The target is an acyl carrier protein from Actinomycetes.

Target sequence: MPEGMSAAQFADYLTRSVGRAGTALDQDLPLGEQLDVDSSRLMELSIALELELGMDLPDDVDLRALSPAALYHDYRAGD

Starting nanobody, numbered sequentially rather than by an antibody scheme: DVQLQASGGGSVQAGGSLRLSCVASQNLSNFLLHGWYRQVPGSQRERVALIHEEKTRYAGSVEGRFTISRDNAKNSIYLQMNNLKPEDSAVYYCRARGFNSYWGQGTQVTVSS

Backbone model:
């Protein structure tokens, strides 16, 4: 595999993917607690995570309920 | 409810080609992500190819040999498989994802040496 993203780069990817570039994320707080984005932007994020990063997301995943740290763990496990 | 019908599998000698088709019961524009996956008995299902709009992603083992495409007029997603190898033998499943994911029933591909 090419060199993977750091936790900071991954968090930046998350915020850029939903149009919130530059937002500082608490790594342990659910995305829904700290990002004010609608469900269609979160859907596009889930598509990007699968398509661009190759992540395996459950069909019923609720990104609002996941923290950046939890998502990064899943990213590193599949990377 | 959305139904996906996969077809086009079969037996072929190594080096051969097959084209898989997946017909959806609804307009493909109702979904965002389409893909082909494969599974060998006893193993986890493997992502083979994904398509969203014009962007694609392929498993490294098939890149350069397989091409995913979609035809909205025919409500169909295709997988063109060239230069097939015995390790490509599997049941191939198509997927359509929006807010929910829907899966086809699978089509068997068998590649003999």
């Amino acid at each position: 595999m090419p060199e993977g993203m750091s936790a900071a780069q991954f968090a930046d990817y998350l915020t850029r993917s939903v149009g919130r570039a530059g937002t500082a994320l608490d790594q342990d707080l659910p995305l829904g607690e700290q990002l004010d984005v609608d469900s269609s932007r979160l859907m596009e994020l889930s598509i990007a995570l699968e398509l661009e990063l190759g992540m395996d997301l459950p069909d019923d995943v609720d990104l609002r309920a996941l923290s950046p740290a939890a998502l990064y763990h899943d990213y590193r496990a599949g990377d | 409810d959305v139904q996906l019908q996969a077809s086009g599998g079969g037996s072929v000698q190594a080096g051969g080609s097959l084209r898989l088709s997946c017909v959806a019961s609804q307009n493909l524009s109702n979904f965002l992500l389409h893909g082909w996956y494969r599974q060998v008995p006893g193993s986890q299902r493997e992502r083979v190819a994904l398509i969203h709009e014009e962007k694609t992603r392929y498993a490294g083992s098939v890149e350069g040999r397989f091409t995913i495409s979609r035809d909205n007029a025919k409500n169909s997603i295709y997988l063109q498989m060239n230069n097939l190898k015995p390790e490509d033998s599997a049941v191939y499943y198509c997927r359509a994802r929006g807010f929910n994911s829907y899966w086809g029933q699978g089509t068997q591909v068998t590649v003999s040496s």

Every structure and every effect on binding described here is computed, not measured.

The first variant makes four replacements in the binder: R57L, R95K, G98E and S101G. In CDR2, R57 hydrogen-bonds to the backbone of target L51 and E52 and rests against L51 and G54. In CDR3, R95 forms salt bridges with target E50 and D59, G98 grazes M43, and S101 hydrogen-bonds to D59. The variant's predicted grip is looser than before, so the starting design remains the incumbent, the best so far. L57 touches only target L51, K95 pairs only with D59, and G101 hardly reaches D59. Binder R47 also loses its salt bridge to target D56. The lost polar contacts probably matter, though no single replacement can be blamed.

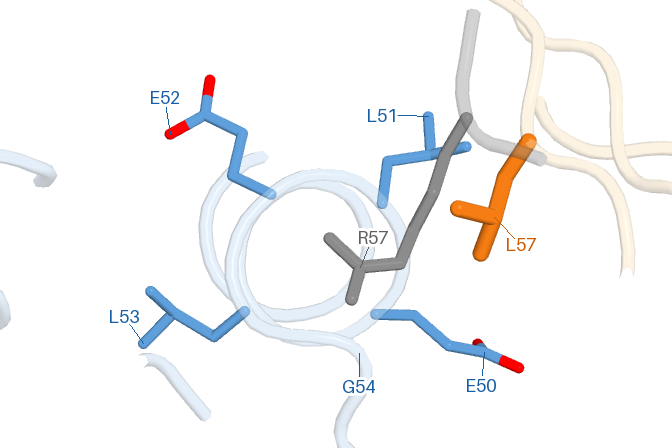
R57L beside target E50 through G54, with the old side chain gray, the new one orange and target residues blue. The close-ups each come from a single predicted structure, whose polar contacts are dashed; the text follows the consensus of the predictions, so the two can differ.

G98T puts a side chain on the CDR3 glycine that grazes target M43. Of the incumbent and this variant, the better predicted binder is the variant, and G98T is carried forward. T98 still only brushes M43, so the contacts do not explain the gain.

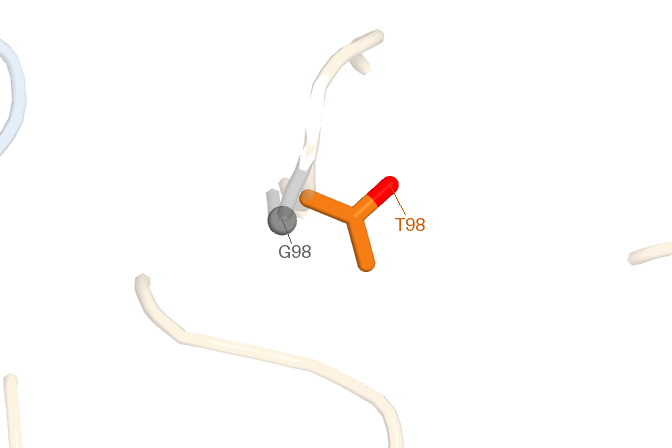
G98T, with no target residue close enough to draw.

H52Y, R97P, F99Y and S101G come together. In the incumbent, binder H52 hydrogen-bonds to target E44 and lies against I47 and L51. R97 hydrogen-bonds to target S46, touches I47 and pairs with E50, while F99 meets target M43 and S101 bonds to D59. In this variant, the binder's modelled hold is far weaker. The prediction cannot place it reliably, so there are no new contacts to read. Proline cannot supply arginine's polar interactions and may distort CDR3, but any of the four could contribute.

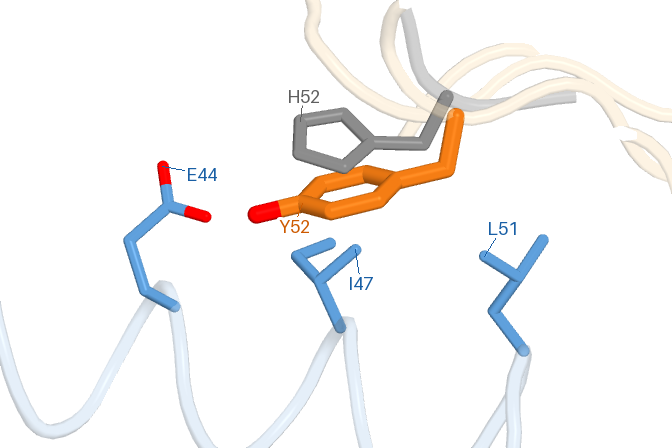
H52Y near target E44, I47 and L51, with the variant laid onto the earlier design's pose.

R57M replaces the arginine that bonds to the backbone of target L51 and E52, touches L51 and G54 and, in this incumbent, pairs with D79. As a result, predicted affinity is lost. M57 keeps only the contact with L51, and binder R47 loses its own salt bridge to target D79. Methionine is long and flexible, but probably falls short because it has no charged tip to donate hydrogen bonds.

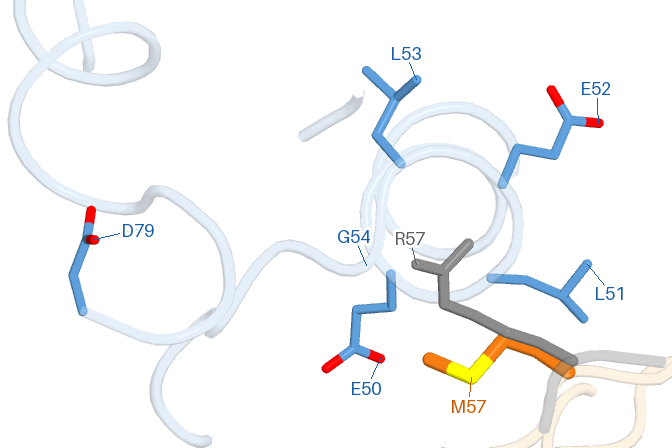
R57M with target E50 through G54 and D79.

H52W enlarges the CDR2 residue that bonds to target E44 and touches I47 and L51. The computed outcome is a gain in binding, and the variant becomes the incumbent. W52 lies against target E44, I47 and A48, and binder F99 picks up target S39. The broad ring plausibly covers enough of the helix to outweigh the lost hydrogen bond.

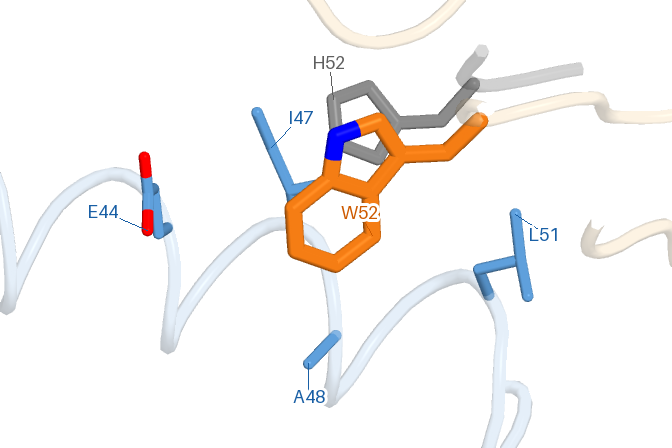
H52W with target E44, I47, A48 and L51.

R97K swaps one positive side chain for another where CDR3 meets target S46, I47 and E50. The variant's predicted grip is no tighter or looser than before, and the incumbent stays. K97 still touches I47, but gives up the S46 hydrogen bond and pairs with target D59 instead of E50. One acidic partner may be about as useful as the other.

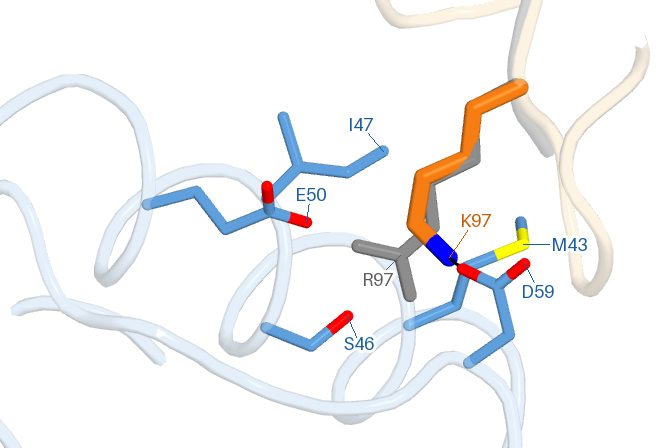
R97K with target M43, S46, I47, E50 and D59.

N30G removes a CDR1 side chain that makes no lasting contact with the target. Of the two designs, the incumbent is expected to bind better. G30 makes no lasting contact either, so the interface offers no explanation. Glycine might loosen the loop that carries binder L32 and L33.

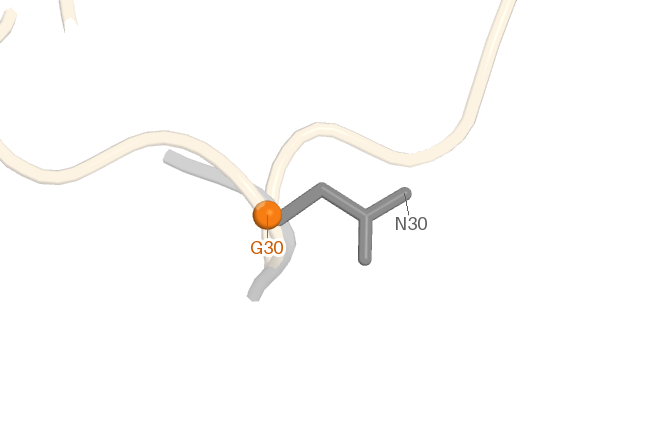
N30G, with no target residue near enough to show.

L50P changes a CDR2 leucine that sits against target E50 and L51. In this variant, the binder's predicted hold is much weaker. P50 reaches only L51, and new contacts from binder R47 to target E50 and from W52 to target L51 do not compensate. Leucine's reach is probably missed, and proline may also disturb the backbone.

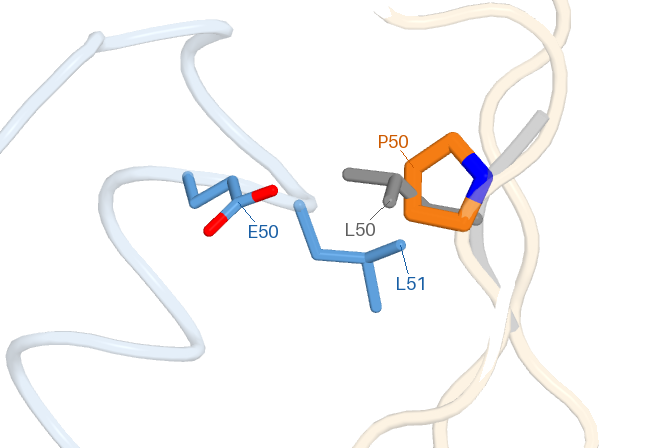
L50P with target E50 and L51.

W52Y puts a smaller aromatic ring where tryptophan covers target E44, I47 and A48. The replacement costs predicted affinity. Y52 touches target I47 and L51 but not E44 or A48, and binder R97 slips off I47. In these surroundings, tyrosine seems to fit the helix less well than tryptophan.

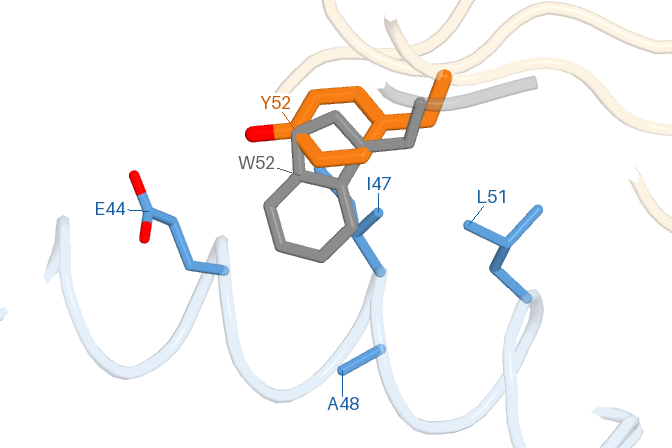
W52Y with target E44, I47, A48 and L51.

L32H replaces the CDR1 leucine that nestles against target M43 and I47. The modelled outcome is a large loss of binding. H32 touches the same residues, but its surroundings shift: binder L33 leaves target I47, F99 leaves M43, and S101 loses its hydrogen bond to D59. Binder H34 and K55 gain packing against target I47 and E52, respectively. A polar ring likely suits this greasy patch poorly and unsettles the rest of the interface.

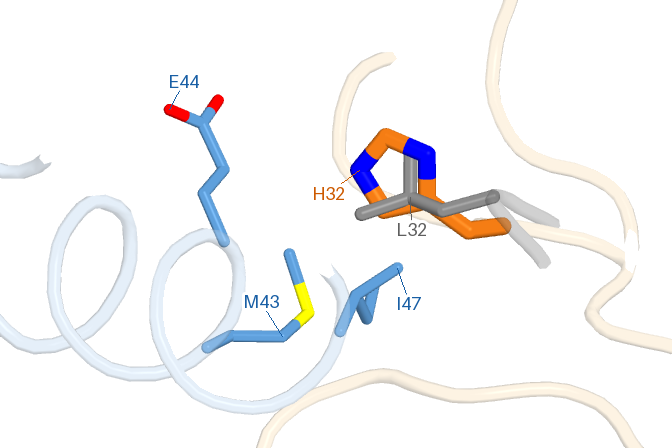
L32H with target M43, E44 and I47.

K55Y changes the CDR2 lysine that leans on target L51 and forms a salt bridge with E52. The variant's predicted grip is far looser than before. No dependable binding arrangement emerges, so the cause is uncertain, but this incumbent may rely on the salt bridge to position CDR2.

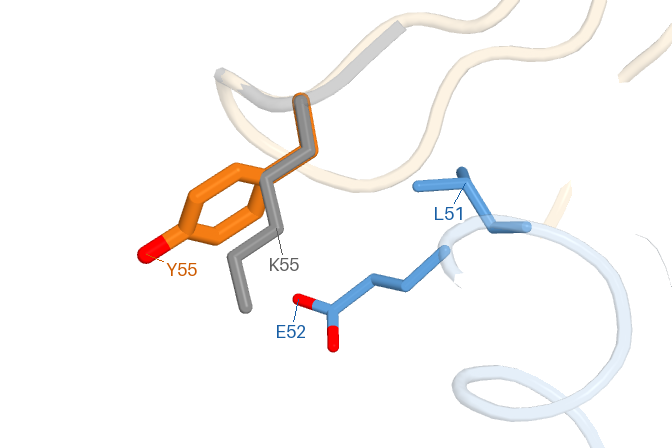
K55Y with target L51 and E52.

R57L now appears alone, replacing the arginine that engages the backbone of target L51 and E52, along with G54 and D79. Between incumbent and variant, the better predicted binder is the incumbent. Like methionine, leucine keeps only the contact with target L51, which suggests that hydrophobic contact cannot stand in for arginine's hydrogen bonds and charge.

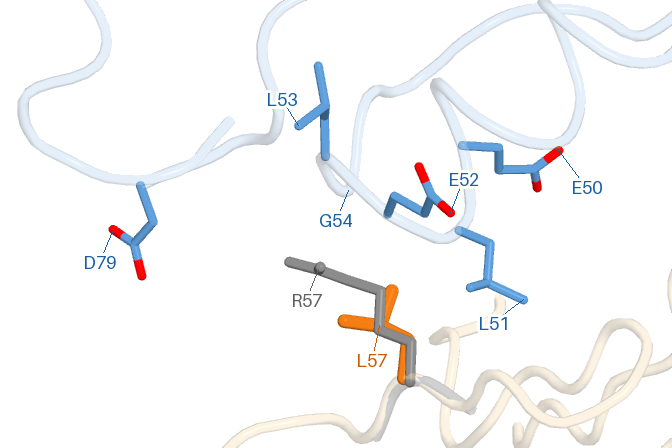
R57L with target E50 through G54 and D79.

L50V shortens the leucine lying against target E50 and L51 while keeping it hydrophobic. The binder's computed hold is much weaker. V50 touches only L51, although binder R47 gains a salt bridge to target E50. Valine and proline lose the same contact, which points to side-chain reach as a shared problem.

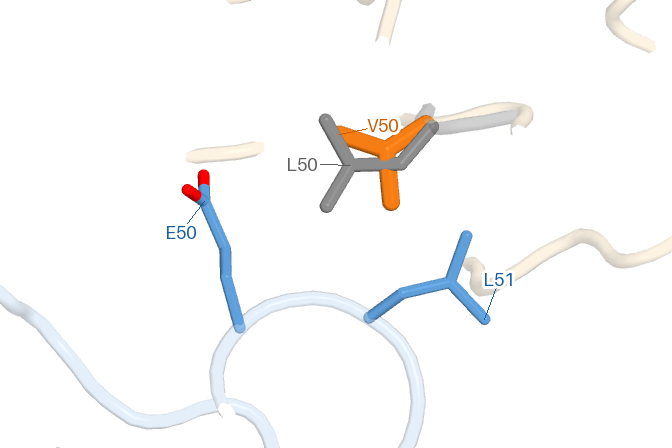
L50V with target E50 and L51.

L50A trims that same leucine, the partner of target E50 and L51, to a methyl group. As a result, a great deal of predicted affinity is lost. The binder has no reliable placement on the target, consistent with this position needing leucine's size and shape.

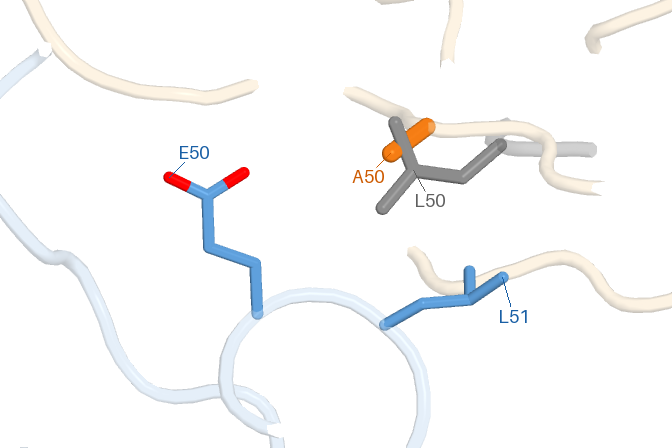
L50A with target E50 and L51.

K55N puts a short, neutral amide in place of the lysine that touches target L51 and pairs with E52. The predicted outcome is a large loss of binding. As with tyrosine, the complex is too uncertain to read contacts from. Both replacements remove the positive charge, which may be what this incumbent needs here.

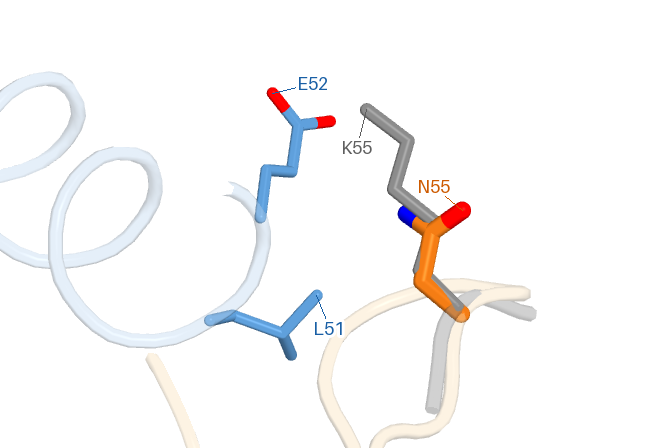
K55N near target L51 and E52, with the variant laid onto the earlier design's pose.

W52Q, K55R, R97K and S101V change CDR2 and CDR3 together. Beforehand, W52 covers target E44, I47 and A48; K55 meets L51 and E52; R97 engages S46, I47 and E50; and S101 hydrogen-bonds to D59. The variant's modelled grip is tighter than before, and all four replacements pass into the new incumbent.

Q52 rests on target L51, while R55 keeps lysine's contacts and adds packing against target E52. K97 preserves arginine's contacts this time, and V101 presses against target D59 without the hydrogen bond. Binder L33 also gains target E50, and F99 gains S40. Better packing across the interface may be the reason. R97K made no real difference alone, and the other three are not tested separately, so the credit belongs to the set.

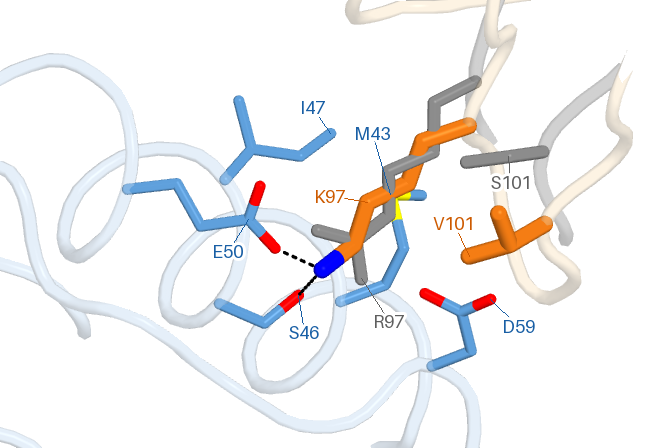
R97K and S101V with target M43, S46, I47, E50 and D59.

R55N replaces the new arginine, which lies against target L51 and E52 and forms a salt bridge with the latter. Neither design is predicted to be the better binder, so the incumbent stays. N55 only skims L51 and has no salt bridge, yet the large penalty seen with K55N is absent. The accompanying replacements at binder positions 52, 97 and 101 may have made the interface less dependent on this residue.

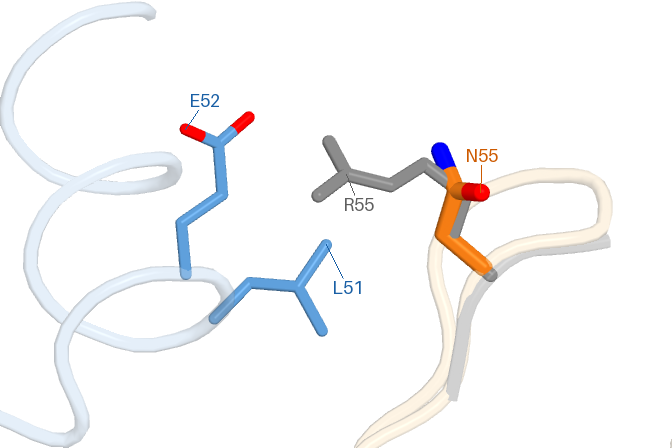
R55N with target L51 and E52.

The best design overall carries H52Q, K55R, R97K, G98T and S101V relative to the start. It is predicted to bind far better than the starting nanobody, with a confidently modelled interface.

Final sequence: DVQLQASGGGSVQAGGSLRLSCVASQNLSNFLLHGWYRQVPGSQRERVALIQEERTRYAGSVEGRFTISRDNAKNSIYLQMNNLKPEDSAVYYCRAKTFNVYWGQGTQVTVSS

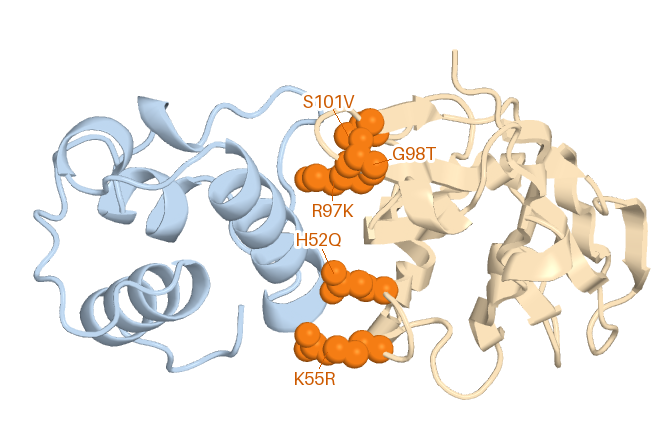
The whole final complex, with the target pale blue, the binder pale orange and side chains that differ from the start as orange spheres.

For this target, the predictions favor a binder that covers the hydrophobic helix face of M43, I47 and L51 and offers positive charges to the acidic residues around it. Binder L32, L33, L50 and F99 supply the hydrophobic cover. Keep leucine at 32 and 50: histidine at the former, or proline, valine or alanine at the latter, carries a large predicted cost.

Around that patch, binder R47 and R57 hydrogen-bond to the target's backbone where the helix gives way to a loop, and hydrophobic replacements at 57 are disfavored. R47 also pairs with target D56, R95 with E50 and D59, and W103 hydrogen-bonds to D59. Binder position 97 accepts lysine or arginine. A long positive side chain is also the safer choice at 55, facing target E52, although the best design tolerates asparagine.

Binder position 52 depends on context: tryptophan beats histidine and tyrosine in single comparisons, while glutamine is supported only alongside R55, K97 and V101. The predictions also favor N30 and T98 over glycine, even though those binder residues make little or no contact with the target.